User: What surface does this nanobody cover on its target, a putative Se/S carrier protein-like domain-containing protein from Lactobacillaceae?

Target: MAQTFGLMTFKTTHEAISIKELLKQYPDYTSSIISTPGSISAGCGMSVRFNYQKKAEILDLLTKKGLQYQAIYKGNRVGVKSTYQIDQ

Starting nanobody: EVQLVESGGGLVQPGGSLTLSCAASGFTFSPLFMAWYRQAPGKKRELVAGILLDGETIYMDSVKGRFTISRDNAKNSVYLQMNSLRAEDTAVYYCAAIYLDRENGEYWGQGTLVTVSS

Computed backbone of the complex, before any changes:
Amino acid sequence: MAQTFGLMTFKTTHEAISIKELLKQYPDYTSSIISTPGSISAGCGMSVRFNYQKKAEILDLLTKKGLQYQAIYKGNRVGVKSTYQIDQ
Amino acid sequence: EVQLVESGGGLVQPGGSLTLSCAASGFTFSPLFMAWYRQAPGKKRELVAGILLDGETIYMDSVKGRFTISRDNAKNSVYLQMNSLRAEDTAVYYCAAIYLDRENGEYWGQGTLVTVSS
């Protein structure tokens, strides 16, 4: 069964943790922290995984809070494999 | 002034074990996030493992099942138990701590060398 998710990358660990702690307040966003996949070669090595269906709400929230991220990817997981497409 | 002090590095045989320790001083509050990064010669610094105040952990894929991160909030300390060590684990290991109640609250230690060689 395929699983679609969002992945947010960051330039610094501080940015990653700041956003993770904010999104934690919203259970529907299903946020979790993961190591940045090896196929993505940028950022601080840490990424936030989130409910892709909530992307627009999340981005609006980040804008309101003045929080910065590096990039967003759409991830698809089938079994043990994941693929990523850049969203911006 | 926040200071992070790593210890526990050294020379170990392949298949061996080491425990790294890192203590954060200069605060009365626990860091929200503590982590170990490593950097081998000629390579980029990479996240090895991290742990949040609530106990949520993160591991890079190549160390899952071999390394265990833990923290002691009373001592503001983080530990990395490294088992089944391999030559590719050879690196300088850096401790990091994140405090969100300060602007730019990201702190790093000076590093401790781990060498895995027969």

Reply: It covers a helix face running from target Thr13 to Lys24, along with strand residues Ile33 to Ser35 and Met46 and the adjoining loops. Target Ile17 and Met46 offer nonpolar surface, with polar and charged groups nearby. Numbering is sequential along each chain and follows no antibody scheme. All structures and binding effects here are computed, not measured in a laboratory.

User: Does tryptophan in place of Tyr59 strengthen the binder's hold on the target?

Reply: No, predicted binding stays roughly where it was. Either ring at this CDR2 position only grazes target Ser35, so the extra bulk seems to find little use. Binder Ile58 also loses its contact with that serine. The starting design remains the baseline.

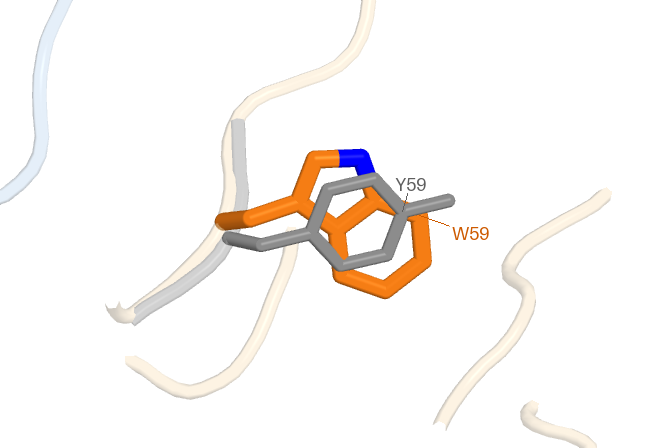
Tryptophan in place of Tyr59, with the old side chain gray and the new one orange; target residues, blue in close-ups, are too distant to be drawn. These views use one predicted model apiece and draw its polar contacts as dashes; the text goes by what most predictions agree on, which may be fewer bonds.

User: Label the candidate with leucines in place of Phe33 and Ile58 as gain, loss or neutral.

Reply: Neutral, as predicted. In CDR1, Leu33 keeps the ring's contacts with target Ile17 and Met46 but no longer reaches Thr13. In CDR2, Leu58 stays against target Ile33 and Ile34 and trades Ser35 for Met46. Binder Glu106 loses its hydrogen bond to the target His14 backbone. Neither mutation is kept.

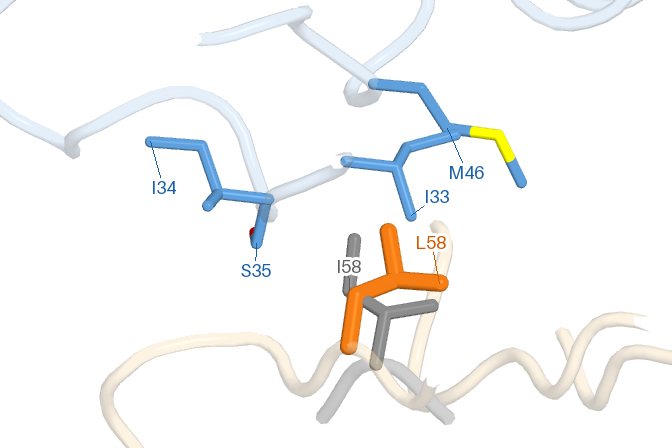
Leucine in place of Ile58, with target Ile33, Ile34, Ser35 and Met46.

User: If the binder carried tyrosine in place of Leu32 and valine in place of Ile98, would binding get stronger?

Reply: Yes, it is predicted to get stronger. Tyr32 in CDR1 still rests on target Ile17 and Glu21 and adds a hydrogen bond to Glu21. The smaller Val98 in CDR3 keeps target Thr13 and His14 but leaves Ile17.

In the framework, binder Tyr37 reaches target Gly45, while binder Lys44 meets Gly38 and bonds to the Thr36 backbone. Binder Glu56 loses its salt bridge to target Lys20, and binder Ile58 leaves Ile34 and Ser35. This comparison cannot divide the credit, and both mutations enter the baseline.

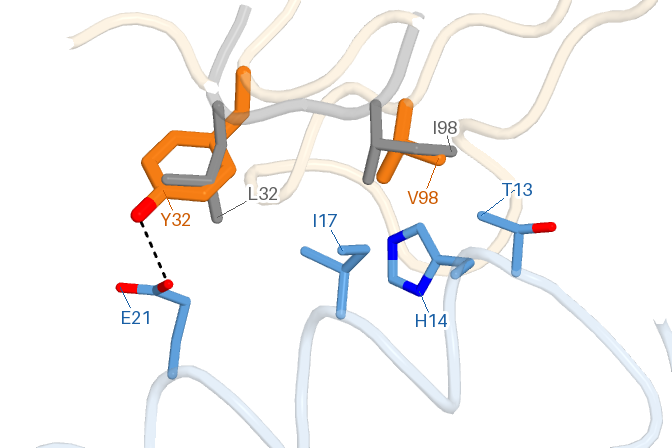
Valine in place of Ile98 and tyrosine in place of Leu32, with target Thr13, His14, Ile17 and Glu21.

User: What is your best estimate for leucine back in place of Tyr32: does it strengthen, weaken or preserve binding?

Reply: Preserves it, by this prediction. Leucine covers target Ile17 and Glu21 without the hydrogen bond, and binder Lys44 lets go of target Thr36 and Gly38. Perhaps in compensation, binder Val98 gains target Ile17, and binder Leu100 gains His14 and Glu21. Tyrosine thus looks dispensable, which points to Val98 for the earlier gain. The baseline still keeps Tyr32.

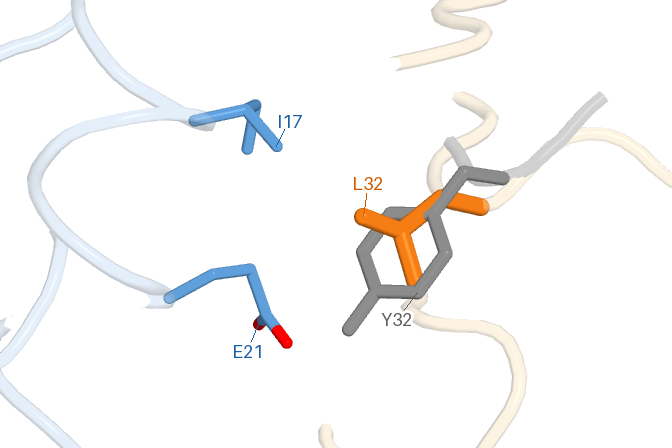
Leucine in place of Tyr32, with target Ile17 and Glu21.

User: Is aspartate in place of Glu103 likely to strengthen binding?

Reply: No, it is expected to be neutral. Neither acid at this CDR3 position touches the target consistently, so shortening it probably disturbs little. Glu103 stays.

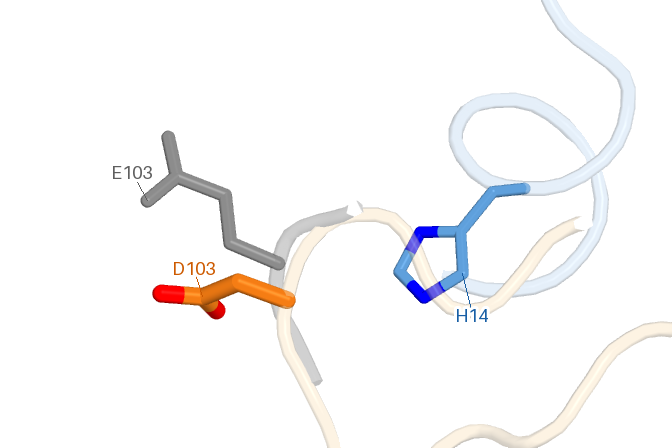
Aspartate in place of Glu103, with target His14.

User: What's the verdict on leucines in place of both Tyr32 and Phe33?

Reply: Favourable: modelled binding improves. Leu32 gives up the hydrogen bond to target Glu21 and Leu33 gives up Thr13, but together they still cover Ile17, Glu21 and Met46. Binder Lys44 shifts from target Thr36 and Gly38 to bond with the Ser41 backbone. Binder Ile58 gains target Ile34 and binder Leu100 gains His14, while binder Tyr37 leaves Gly45.

Leu32 alone is neutral, so Leu33 probably makes the difference, perhaps by fitting the nonpolar patch more easily than a rigid ring. Any benefit depends on context, since it brings no gain alongside Leu58 in the starting design. Both leucines join the baseline.

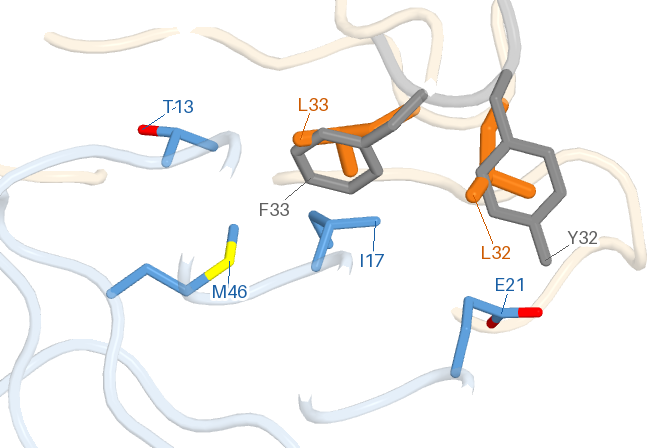
Leucines in place of Phe33 and Tyr32, with target Thr13, Ile17, Glu21 and Met46.

User: Does aspartate in place of Glu106 strengthen the hold on the target?

Reply: No, predicted binding gets much weaker. Glu106 in CDR3 lies against target Thr13 and hydrogen-bonds to the backbone of Thr13 and His14. This is the start of a helix, where exposed backbone NH groups suit a carboxylate. Aspartate has the same charge but appears too short, only skimming those residues.

Binder Lys44 also loses target Ser41, and the binder Leu47 backbone loses its bond to Ser35. Added contacts from binder Glu56 and Ile58 to the target strands do not make up for this. Glu106 stays.

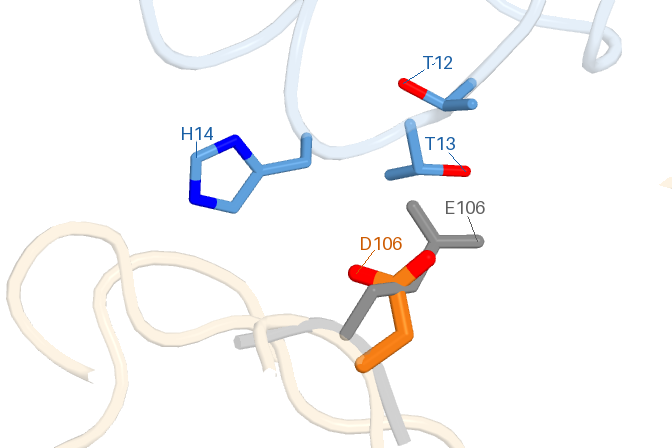
Aspartate in place of Glu106, with target Thr12, Thr13 and His14.

User: Is phenylalanine in place of Leu33, with tryptophan in place of Tyr99, a gain, a loss or neutral?

Reply: A predicted loss. Phe33 adds target Thr13 to Ile17 and Met46, and Trp99 in CDR3 keeps the backbone hydrogen bond to target His14. The framework gains contact with target Gly38 and Gly45 but loses its bond to Ser41. The result fits a preference for leucine at binder position 33, though tryptophan may share the blame. The baseline is unchanged.

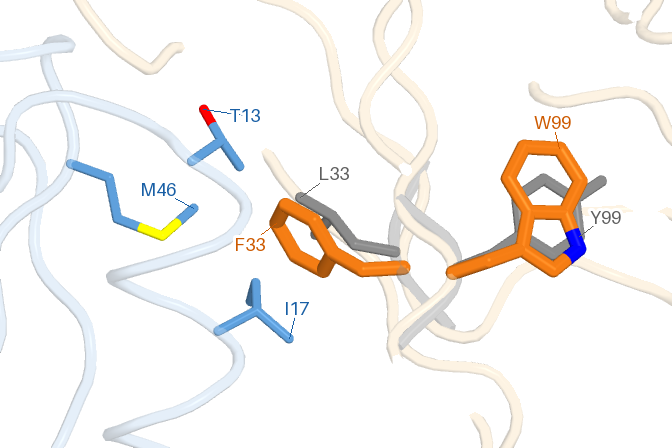
Phenylalanine in place of Leu33 and tryptophan in place of Tyr99, with target Thr13, Ile17 and Met46.

User: With tyrosine in place of Leu32 and histidine in place of Leu100, would binding get stronger?

Reply: No, it is predicted to weaken instead. Tyr32 restores the hydrogen bond to target Glu21. In CDR3, however, Leu100 spans target His14, Ile17, Ser18 and Glu21, whereas the more polar histidine meets only Ile17 and Glu21. That lost coverage is the likelier cause, since tyrosine and leucine fare alike at position 32 in an earlier baseline, but histidine is not tested alone. Neither is kept.

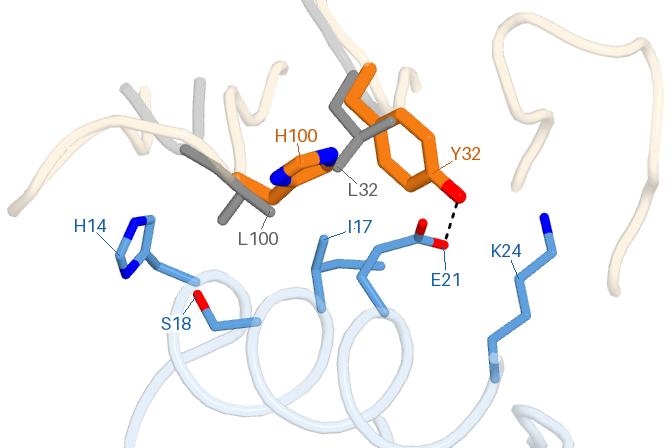
Histidine in place of Leu100 and tyrosine in place of Leu32, with target His14, Ile17, Ser18, Glu21 and Lys24.

User: Could you estimate whether glutamine in place of Leu33 strengthens, weakens or preserves binding?

Reply: Weakens it greatly, by this prediction. Glutamine touches the same target residues, Ile17 and Met46, but their nonpolar side chains probably leave its amide without good hydrogen-bond partners. Binder Tyr37 gains a bond to the target Cys44 backbone, while binder Leu47 loses its bond to Ser35 and binder Lys44 no longer rests against Ser41. Leu33 stays.

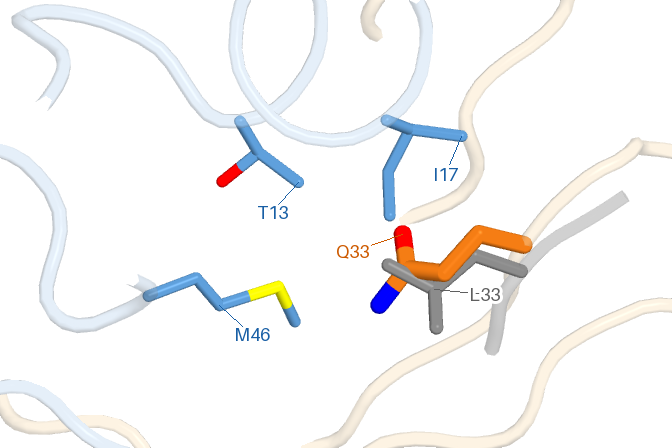
Glutamine in place of Leu33, with target Thr13, Ile17 and Met46.

User: Are histidines in place of Leu32 and Arg102 likely to strengthen binding?

Reply: No, the prediction is neutral. His32 loses target Ile17 but hydrogen-bonds to Glu21, possibly an even trade. Position 102 in CDR3 bonds to target His14 through its backbone, which histidine does too. Binder Lys44 moves its bond from the backbone of target Ser41 to that of Ile40. The baseline stands.

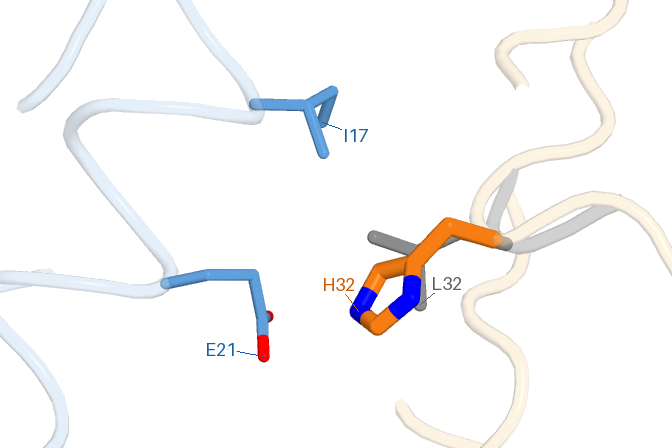
Histidine in place of Leu32, with target Ile17 and Glu21.

User: What's the verdict on proline in place of Ile58?

Reply: Favourable: predicted binding improves. Proline keeps target Ile33 and loses Ile34, binder Tyr37 regains target Gly45, and binder Asp54 comes near the like-charged target Glu21. These contacts do not readily explain the gain. Proline may steady the CDR2 backbone in a useful shape, but that is conjecture. Pro58 enters the baseline.

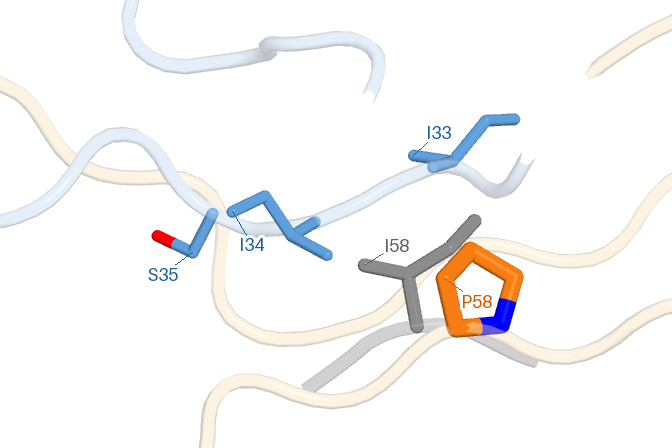
Proline in place of Ile58, with target Ile33, Ile34 and Ser35.

User: Does tyrosine in place of Glu106 strengthen the binder's grip?

Reply: No, predicted binding is far weaker. This candidate cannot be placed reliably on the target, so its contacts are unknown. A bulky, uncharged ring presumably cannot replace glutamate's bonds to the backbone of target Thr13 and His14. Taken with aspartate, this suggests that both reach and the carboxylate matter. Glu106 remains.

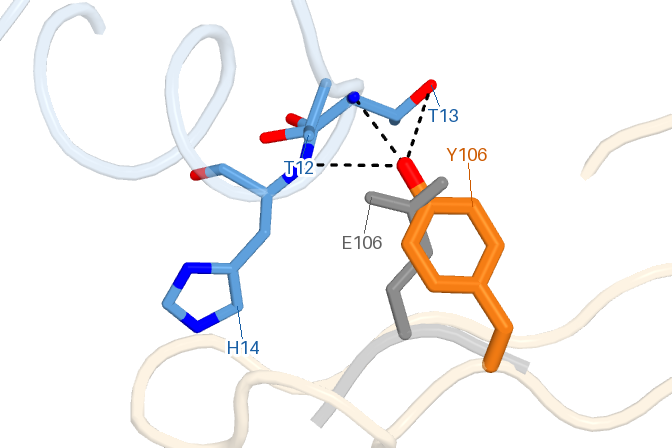
Tyrosine in place of Glu106, with target Thr12, Thr13 and His14.

User: Label phenylalanine in place of Tyr99 as gain, loss or neutral.

Reply: Neutral, as computed. The hydrogen bond to target His14 comes from this residue's backbone and survives removal of the hydroxyl. Binder Met60 picks up target Ser35 without evident benefit. Tyr99 stays.

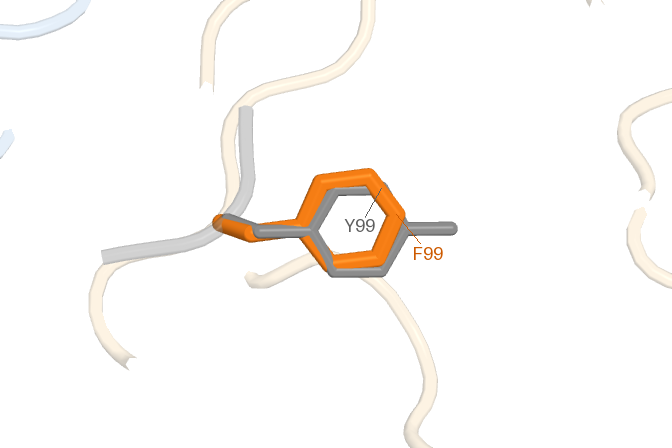
Phenylalanine in place of Tyr99, with no target residue near enough to be drawn.

User: If the binder carried lysine in place of Leu52 and glutamine in place of Val98, would it bind more strongly?

Reply: No, it is predicted to bind far more weakly, and no dependable bound arrangement emerges. Leu52 in CDR2 only brushes target Glu21 and Ile33, whereas Val98 sits against Thr13, His14 and Ile17. A longer, polar glutamine may fit poorly there, or lysine may bury a charge. The effects cannot be separated, and neither mutation is kept.

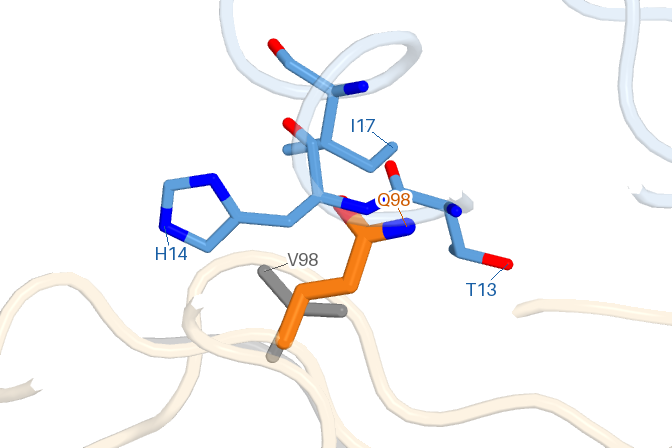
Glutamine in place of Val98, laid onto the earlier design's pose, with target Thr13, His14 and Ile17.

User: Would you estimate that valine in place of Pro58, with isoleucine in place of Gly105, strengthens, weakens or preserves binding?

Reply: Weakens it, by this prediction. Val58 touches target Ile34 as well as Ile33, much as isoleucine does. Ile105 in CDR3, like glycine, hardly meets target His14, yet binder Tyr99 loses its backbone bond to that histidine and binder Leu100 loses contact with it. Binder Asp54 also moves away from target Glu21. Losing proline, disturbing CDR3 or both could be responsible. The baseline is unchanged.

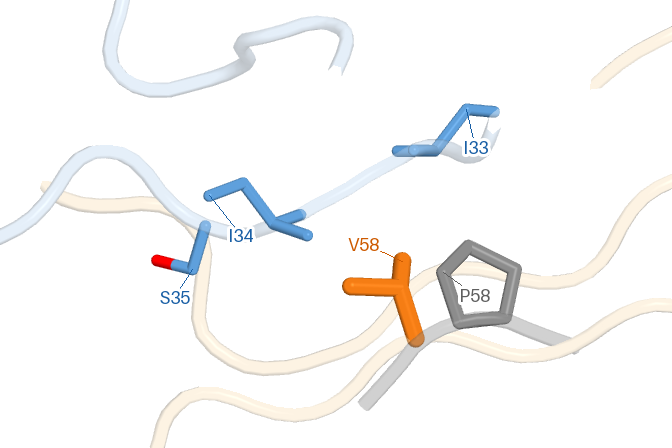
Valine in place of Pro58, with target Ile33, Ile34 and Ser35.

User: Which design is best overall?

Reply: The one with leucine in place of Phe33, proline in place of Ile58 and valine in place of Ile98. Its predicted binding is far better than the starting design's, and its interface is modelled with confidence.

Final nanobody: EVQLVESGGGLVQPGGSLTLSCAASGFTFSPLLMAWYRQAPGKKRELVAGILLDGETPYMDSVKGRFTISRDNAKNSVYLQMNSLRAEDTAVYYCAAVYLDRENGEYWGQGTLVTVSS

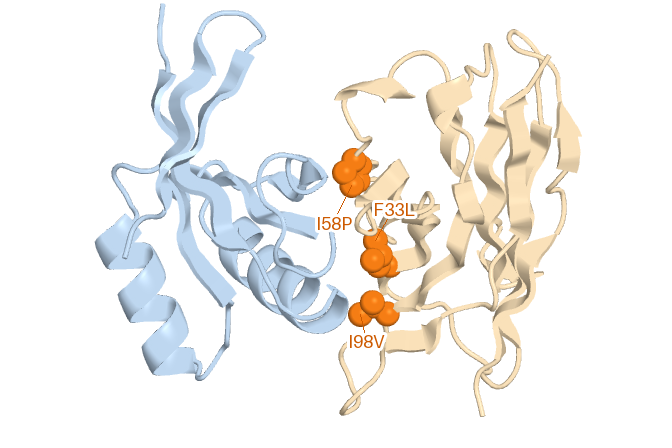
The whole final complex, with the target pale blue, the binder pale orange and side chains that differ from the start as orange spheres.

User: What does this target want from a binder?

Reply: The predictions favor moderately sized nonpolar side chains around target Ile17: binder Leu33, Val98 and Leu100, with more freedom at position 32. They favor Glu106 reaching the backbone of target Thr13 and His14, and Pro58 beside target Ile33. Framework Tyr37, Lys44, Arg45 and Leu47 add contacts, and binder Asp54 and Glu56 pair with target Lys24 and Lys20, though no mutation tests these.

Binder positions 59, 99, 102 and 103 tolerate some change, as they use their backbone or hardly meet the target. The predictions most clearly disfavor a polar amide at binder position 33, a shorter acid or an aromatic ring at 106, and lysine at 52 combined with glutamine at 98.